Scientist: The target is a transposase/invertase of the TIGR01784 family from Bacillaceae, possibly one domain of it: MLRRKDLLTTTELLEVRKLQNLILGSNSIFKTKRLERRIYEICENAEKRYHEFKGVKNERMDEISRIQDARREGKKEGVKEVVMALRNSGMQLKEISSYTHIDVQELELLLKE
The first template is an antibody Fv, heavy then light, numbered sequentially along each chain: VH: QVQLQESGPGLVAPSQSLSITCTVSGFSLSRYYMNWVRQPPGKGLEWLGMIGLFDTTKYNSALKSRLSISKDNSKSQVFLKMNSLHTDDTARYYCARADDVTMKYWGQGTTLTVSS VL: DIVLTQSPASLSASVGETVTITCRASGNIDTNLAWYQQKQGKSPQLLVYYASRLEDGVPSRFSGSGSGTQYSLKINSLQPEDFGSYYCQHYDTFPLTFGGGTKLEIK

Co-folded model of the target and the binder:
Amino acid sequence: MLRRKDLLTTTELLEVRKLQNLILGSNSIFKTKRLERRIYEICENAEKRYHEFKGVKNERMDEISRIQDARREGKKEGVKEVVMALRNSGMQLKEISSYTHIDVQELELLLKE
Amino acid sequence: QVQLQESGPGLVAPSQSLSITCTVSGFSLSRYYMNWVRQPPGKGLEWLGMIGLFDTTKYNSALKSRLSISKDNSKSQVFLKMNSLHTDDTARYYCARADDVTMKYWGQGTTLTVSS
Amino acid sequence: DIVLTQSPASLSASVGETVTITCRASGNIDTNLAWYQQKQGKSPQLLVYYASRLEDGVPSRFSGSGSGTQYSLKINSLQPEDFGSYYCQHYDTFPLTFGGGTKLEIK
């Protein structure tokens, strides 16, 4: 159940700890069960987010590979097209820079052209 | 099928500590509350404590300072520890699984005798 | 802590009779009460939960009732297998507590 604590954000982990402290202080088995359900919901949402991220990451890795190939071949317009597609899918320039090793400033210049 | 089996030392001297293990099968400890209950010879049932889904424990008020309940989900085991034993702790010790909030499944119990 | 007081402590009855066992709580427990049967040398078995709901497989001659601080278990037309000890137990607040028990013996 909590085997994937590594999937929780810092905010989620703090909320789980708060809920666990409320369980310790509870004098009611019924309140305890309600608080435990909230912890399960947080963990389930984190696992769902991980599966969604894993699927998106695999698709993005293919696009990142095409950018690196286009740069190696000197095809600047091919790089621009894939960078725009990644940005349109919601990826930030800092993320694109991290995966492609293209400086954010270079990405900004590429998109202005 | 649901099964619970208690095991313990049988005979222990006063002032020593007790450790009893409840081994379960047919269900996951991560999904059910587990309780410990004891019964002195010829007497009634006494609730000792409970361990919840995220290892939170609740204890009998009179015994809290001497009790510790823990579990290992991967081994399907629940543990009861009791310190500073005295002859009044002589009893049959049960573990029980709660369905919702009531104890539906019980082990057969294990007898502890505290004697010099 | 909620104290449960059962009465009577012991009771003798014949097969075919109807008996009632009572359980009084020292504070309101809002029907959060269970009844258990324990036959000689055996582990307890759940009979009733939420004061009046029969556990699956329990004969309909058993019935529970009550609210607030006053609860009872009624056994109609006693059978030989009904003799043993009966315990009420509350789960309204921690700690959970049992009543002192009622021993039902054959007359």
Every structure and binding effect discussed here is a computational prediction, not a laboratory measurement. The first mutant carries one swap, light F94->Y in CDR-L3. What happens?

Colleague: Predicted affinity decreases, so the template stays as it is. In the template, light F94 pairs backbone to backbone with the target's N27 and lays its ring against the target's N27, S28 and I29. For the tyrosine, the model settles on no reliable placement, so there are no new contacts to compare. The swap only adds a hydroxyl to the ring, and the contacts can't say why that costs anything.

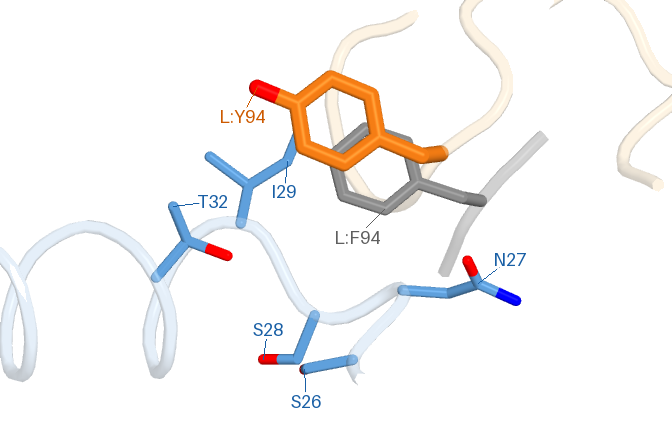
Close-up of light F94->Y, with the old side chain in gray, the new one in orange and the target's S26, N27, S28, I29 and T32 in blue. Each close-up shows one of several predicted models, with close polar atoms joined by dashes; the text follows the consensus of the predictions, so the two can differ.

Scientist: The next mutant has light F94->Y again, now with two heavy-chain swaps: G52->L in CDR-H2 and A98->T in CDR-H3.

Colleague: This trio is predicted to be beneficial, and it becomes the new template. Heavy G52 has almost no contact with the target's E36, while L52 packs against it. Heavy 98 has no steady target contact with either residue. Light Y94 keeps the backbone pairing with the target's N27 and touches the target's N27, I29 and T32. Heavy D100 also gains a salt bridge with the target's K33, though heavy Y33 and V101 lose their packing on the target's I29, and light Y50 loses its packing on the target's F30. A larger side chain at heavy 52 may help by filling space that glycine leaves open, but the three swaps arrive together, so none can claim the gain.

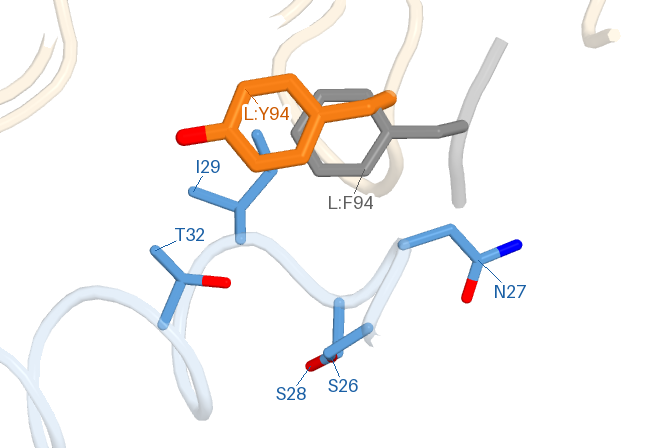
Close-up of light F94->Y in the triple mutant, with the target's S26, N27, S28, I29 and T32.

Scientist: Staying at heavy 52 in CDR-H2, what about L52->P?

Colleague: Computed binding goes down sharply, and the template is kept. L52 packs on the target's E36; the proline mutant has no dependable modelled pose, so its contacts can't be read. Proline is rigid and shorter than leucine, which probably suits this loop position poorly.

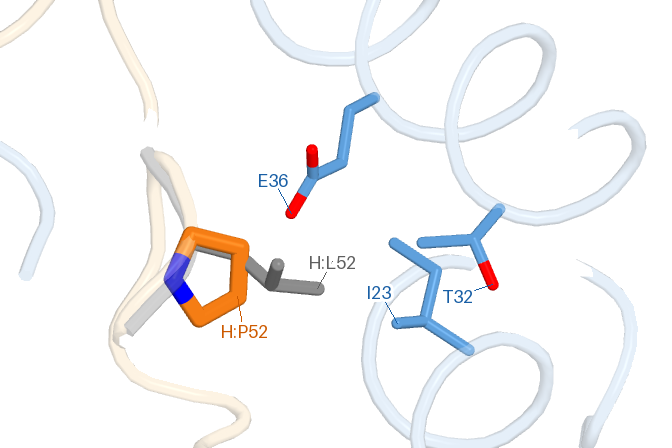
Close-up of heavy L52->P, with the target's I23, T32 and E36.

Scientist: Then a triple mutant: heavy D55->G in CDR-H2, heavy T102->A in CDR-H3 and light T93->E in CDR-L3.

Colleague: It is predicted to be roughly neutral, so nothing carries forward. Heavy D55 forms a salt bridge with the target's R3, and G55 gives that up for a faint touch on the target's M1. Heavy 102 has no steady target contact before or after, and light 93 only grazes the target's N27 and I29 either way. Heavy V101 also loses its packing on the target's K33. The even result could hide effects that cancel, and this mutant can't separate them.

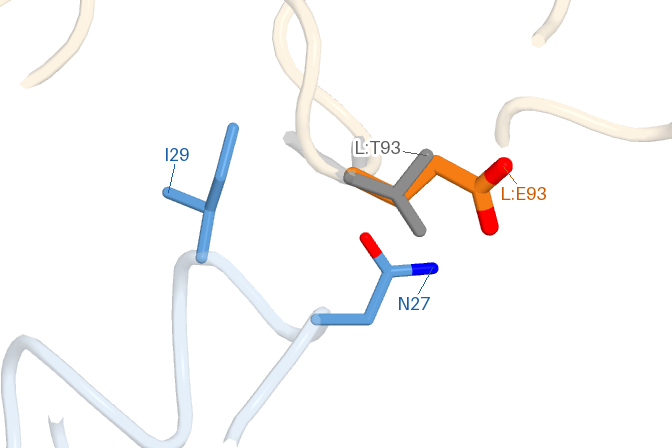
Close-up of light T93->E in the triple mutant, with the target's N27 and I29.

Scientist: Heavy M34->V, in CDR-H1?

Colleague: Predicted affinity hardly moves, and the template stays. Neither M34 nor V34 has a steady contact with the target. Both are nonpolar, so a small effect is unsurprising.

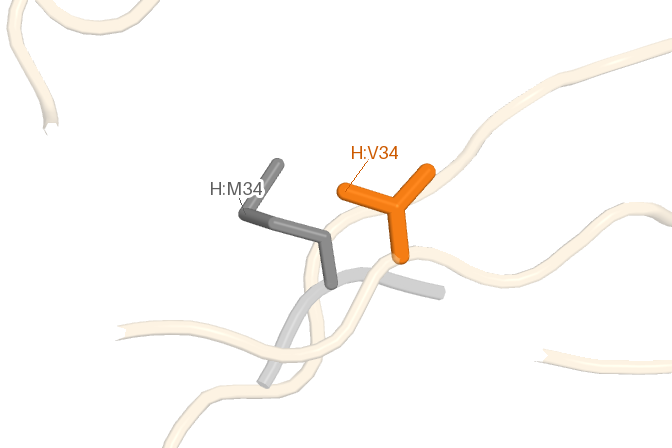
Close-up of heavy M34->V, with no target residue near enough to be drawn.

Scientist: Back to heavy 52, this time L52->N.

Colleague: This swap is predicted to be strongly deleterious, and the template is unchanged. L52's packing on the target's E36 is what is at stake, and the asparagine mutant again has no trustworthy pose to inspect. Asparagine is polar and smaller than leucine, so it probably can't replace that nonpolar bulk.

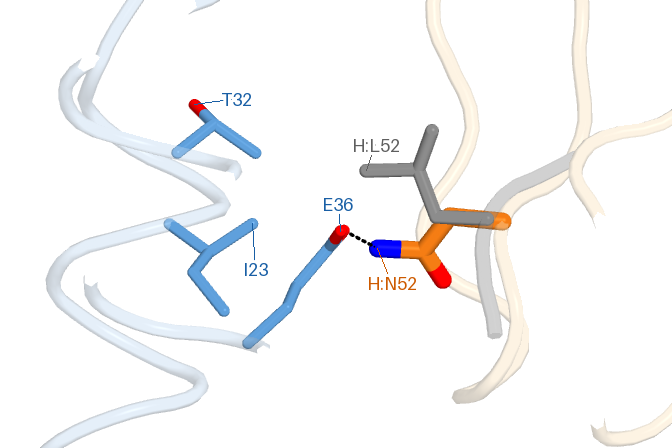
Close-up of heavy L52->N, with the target's I23, T32 and E36.

Scientist: Next, three swaps together: heavy R31->L in CDR-H1, heavy F54->L in CDR-H2 and light Y91->W in CDR-L3.

Colleague: Together they are predicted to diminish binding by a large margin, so the template stands. Heavy R31 hydrogen-bonds to the target's Y40. Heavy F54 packs on the target's L2, E36, I39 and Y40, and its backbone hydrogen-bonds to E36. Light Y91 makes only slight contact with the target's I29 and F30. None of the three replacements is placed with confidence. Losing the arginine's polar group and the phenylalanine's ring could both hurt, but the mutant doesn't show which swap matters most.

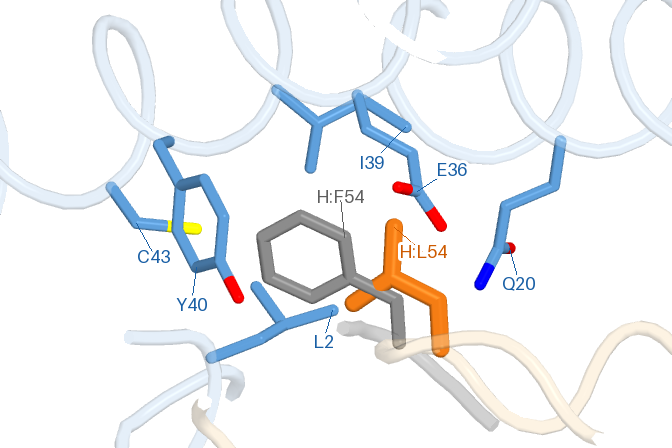
Close-up of heavy F54->L in the triple mutant, with the target's L2, Q20, E36, I39, Y40 and C43.

Scientist: Now heavy D55->G by itself.

Colleague: Predicted affinity increases by a large margin, and this mutant becomes the template. The salt bridge from D55 to the target's R3 disappears, and G55 has no steady target contact. Meanwhile heavy Y33 regains packing on the target's I29 and gains hydrogen bonds to both the side chain and the backbone of the target's T32. Those contacts may account for part of the gain, though they don't explain why removing an opposite-charge pair should help so much. The comparison with the earlier trio is telling: there, heavy T102->A, light T93->E or the two together seem to have offset this benefit.

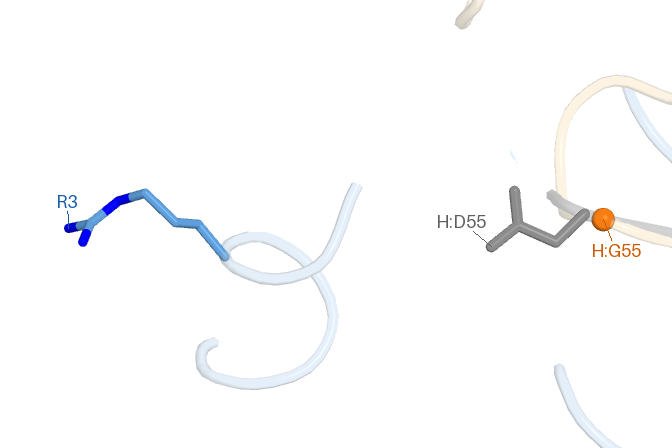
Close-up of heavy D55->G, with the target's R3.

Scientist: On the light chain, Y94->S in CDR-L3.

Colleague: Computed binding goes down, and the template holds. Y94 packs on the target's N27, S28, I29 and T32 and hydrogen-bonds to T32. S94 retains only the backbone pairing with N27. Light D92 gains a backbone pairing with the target's I29 and light L96 packs on that residue, while heavy Y33 loses its contacts with I29 and T32. The likeliest reason is size: serine is too small to cover what the tyrosine ring covers.

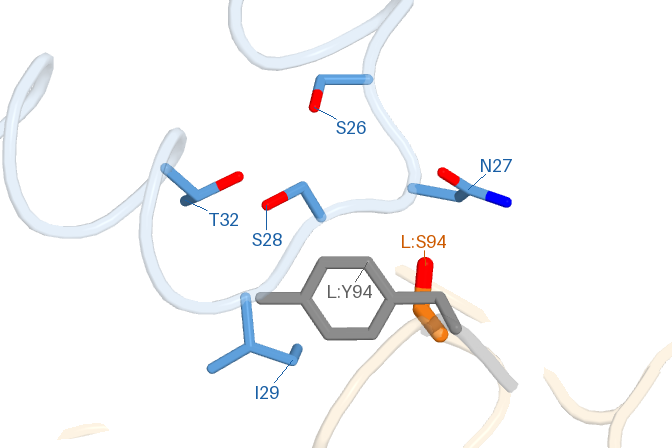
Close-up of light Y94->S, with the target's S26, N27, S28, I29 and T32.

Scientist: A heavy-chain trio: Y33->V in CDR-H1, with L52->F and L53->I in CDR-H2.

Colleague: The combination is predicted to be severely deleterious, so the template remains. Y33 packs on the target's I29, K33 and E36, and its side chain hydrogen-bonds to T32, E36 and the backbones of T32 and K33. V33 merely brushes E36. F52 adds packing on I29 to the contacts L52 has with T32 and E36. I53 keeps its backbone hydrogen bond to E36 but no longer packs on Y40. Valine can't supply tyrosine's hydroxyl or ring, which is a plausible cause, but the swaps aren't tested separately.

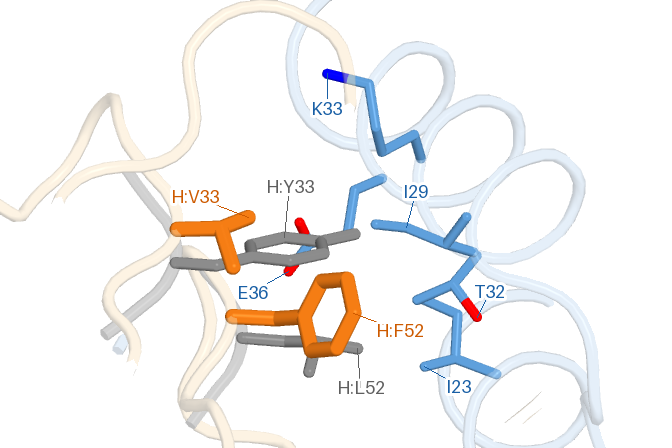
Close-up of heavy Y33->V and L52->F in the triple mutant, with the target's I23, I29, T32, K33 and E36.

Scientist: Heavy S30->D, also in CDR-H1?

Colleague: Predicted affinity decreases, and the template stays put. S30 hydrogen-bonds to the target's Y40 through both its backbone and its side chain. D30 loses both bonds and sits against the target's M1 instead, while heavy Y33 loses its contacts with the target's I29 and T32. A charged group beside nonpolar M1 is probably a poor exchange for the bonds to Y40.

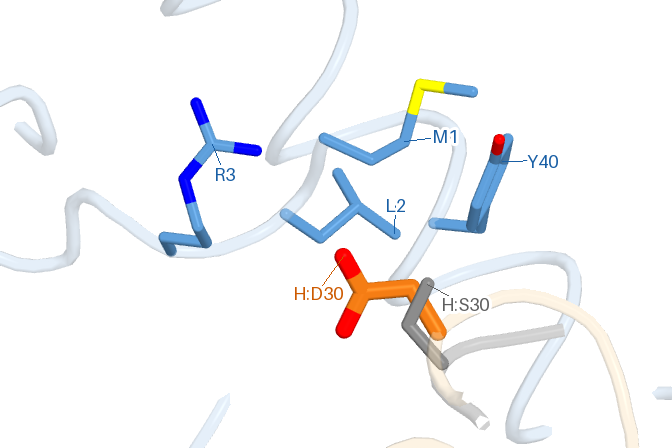
Close-up of heavy S30->D, with the target's M1, L2, R3 and Y40.

Scientist: Light L96->F, in CDR-L3.

Colleague: This swap is predicted to boost binding, and the mutant becomes the template. L96 has no steady target contact, whereas F96 packs on the target's I29. The larger nonpolar ring probably adds contact with a nonpolar partner.

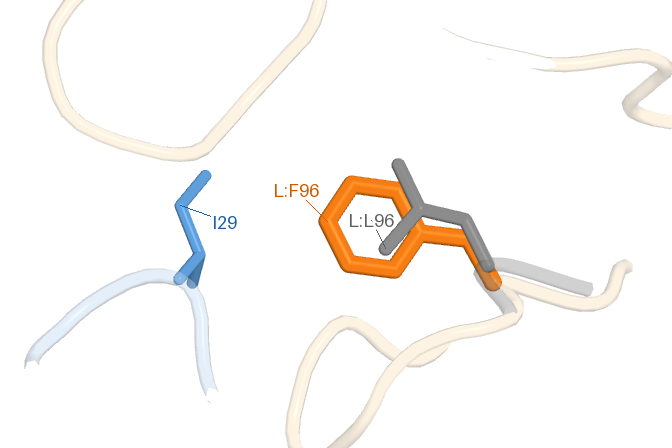
Close-up of light L96->F, with the target's I29.

Scientist: And light Y91->L, in the same loop?

Colleague: It is predicted to be deleterious, so the template is kept. Y91 packs on the target's F30, while L91 only skims I29 and F30. Heavy Y33 loses its hydrogen bond to the T32 side chain. Two gains, a hydrogen bond from heavy R31 to the target's Y40 and a backbone pairing between light D92 and the target's I29, don't make up for it. Leucine has no aromatic ring to set against F30, which may be the cost.

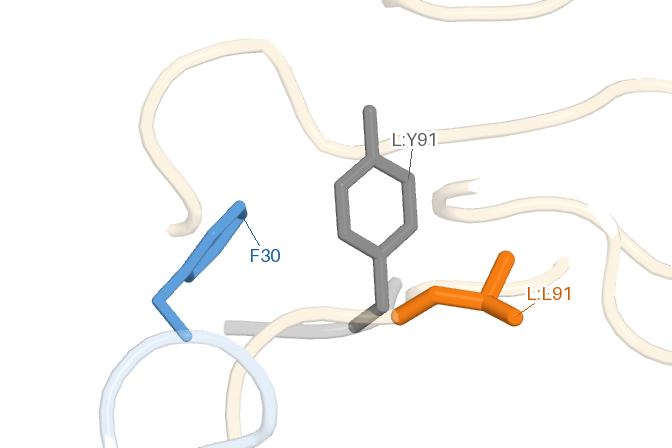
Close-up of light Y91->L, with the target's F30.

Scientist: Heavy L53->E, in CDR-H2, puts an acid near the target's E36.

Colleague: Even so, computed binding stays about level, and the template doesn't change. Both residues keep the backbone hydrogen bond to E36 and pack on it, but E53 gives up L53's packing on the target's Y40 and brings like charges close together. Heavy D100 also loses its salt bridge with the target's K33, while heavy R31 gains packing on Y40. On charge alone a penalty would be expected, so the contacts don't fully explain the even result.

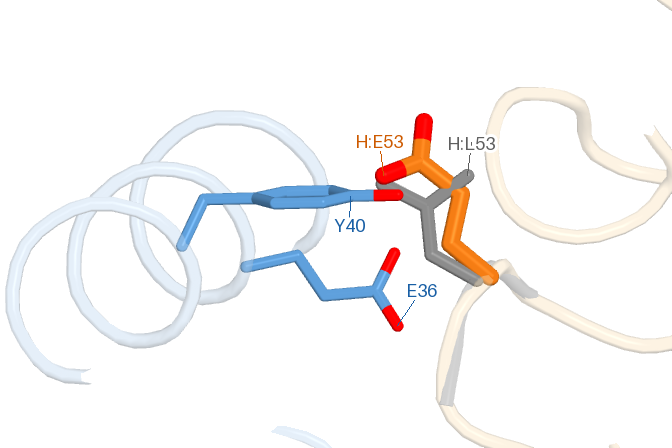
Close-up of heavy L53->E, with the target's E36 and Y40.

Scientist: Light 94 again, now Y94->Q.

Colleague: Predicted affinity drops steeply, and the template stays. Q94 keeps the backbone pairing with the target's N27 and some packing there, but loses Y94's contacts with S28, I29 and T32, including the hydrogen bond to T32. Light T93 also stops packing on N27. Glutamine is polar but has no ring, so polarity alone doesn't seem to be enough here.

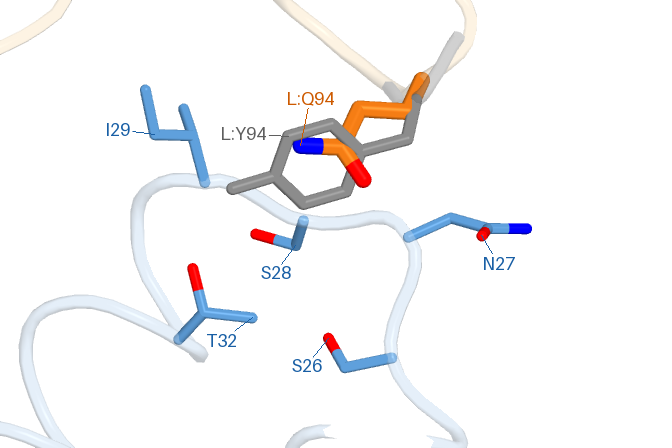
Close-up of light Y94->Q, with the target's S26, N27, S28, I29 and T32.

Scientist: Another heavy-chain trio: Y33->W in CDR-H1, with L52->T and T56->M in CDR-H2.

Colleague: Together these are predicted to diminish binding, and the template is retained. W33 packs on the target's I29, T32 and K33 and hydrogen-bonds to E36, but loses Y33's hydrogen bonds to T32 and K33. T52 hydrogen-bonds to E36 and packs on it, without L52's contact with T32. M56 reaches Q20 and E36 as well as the I23 and L24 that T56 already touches. The wider contact at 56 doesn't rescue the mutant, and the lost hydrogen bonds at 33 may contribute, but no single swap can be blamed.

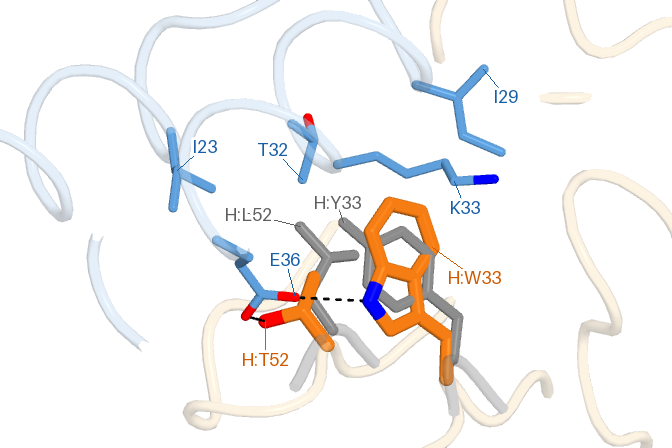
Close-up of heavy Y33->W and L52->T in the triple mutant, with the target's I23, I29, T32, K33 and E36.

Scientist: So which design comes out best overall?

Colleague: The one created by light L96->F. It differs from the starting design by heavy G52->L, D55->G and A98->T and light F94->Y and L96->F, and its predicted affinity is far better than the start's: VH: QVQLQESGPGLVAPSQSLSITCTVSGFSLSRYYMNWVRQPPGKGLEWLGMILLFGTTKYNSALKSRLSISKDNSKSQVFLKMNSLHTDDTARYYCARTDDVTMKYWGQGTTLTVSS VL: DIVLTQSPASLSASVGETVTITCRASGNIDTNLAWYQQKQGKSPQLLVYYASRLEDGVPSRFSGSGSGTQYSLKINSLQPEDFGSYYCQHYDTYPFTFGGGTKLEIK

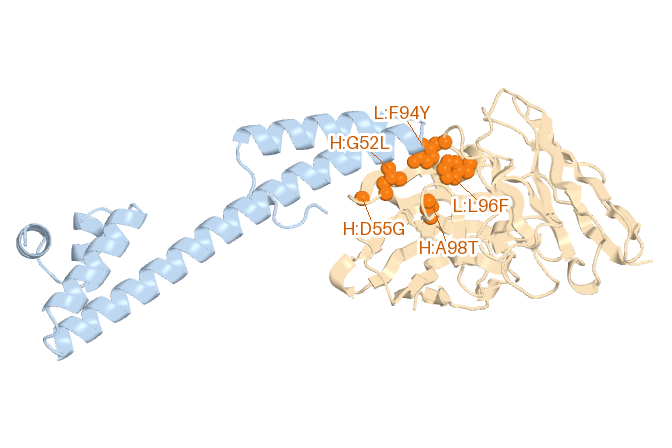
The whole final complex, with the target in pale blue, the binder in pale orange and the side chains that differ from the start as orange spheres.

Scientist: What does this target want from a binder?

Colleague: The predictions favor aromatic side chains from the light chain around the target's N27 to T32. Position 94 favors tyrosine over serine or glutamine, although tyrosine scores below phenylalanine when swapped alone into the starting design. Position 91 favors tyrosine over leucine against F30, and 96 favors phenylalanine over leucine against I29.

On the heavy chain, Y33 combines a ring with hydrogen bonds to T32, K33 and E36; valine and tryptophan there appear only in losing combinations, so the case is suggestive. Position 52 favors leucine, with proline and asparagine both strongly disfavored. Position 30 favors serine, which bonds to Y40, over aspartate. F54 covers L2, I39 and Y40, but its replacement is tested only alongside others.

Scientist: And what should a designer avoid?

Colleague: Small or ringless residues at light 94, a rigid or small polar residue at heavy 52, and an acid at heavy 30. Charge needs judging site by site: glycine beats aspartate at heavy 55 despite the lost salt bridge to R3, while heavy 53 tolerates glutamate near E36. Heavy 34, away from the target, accepts methionine or valine. Above all, the predictions favor checking swaps singly, since a strong gain like D55->G can vanish in company.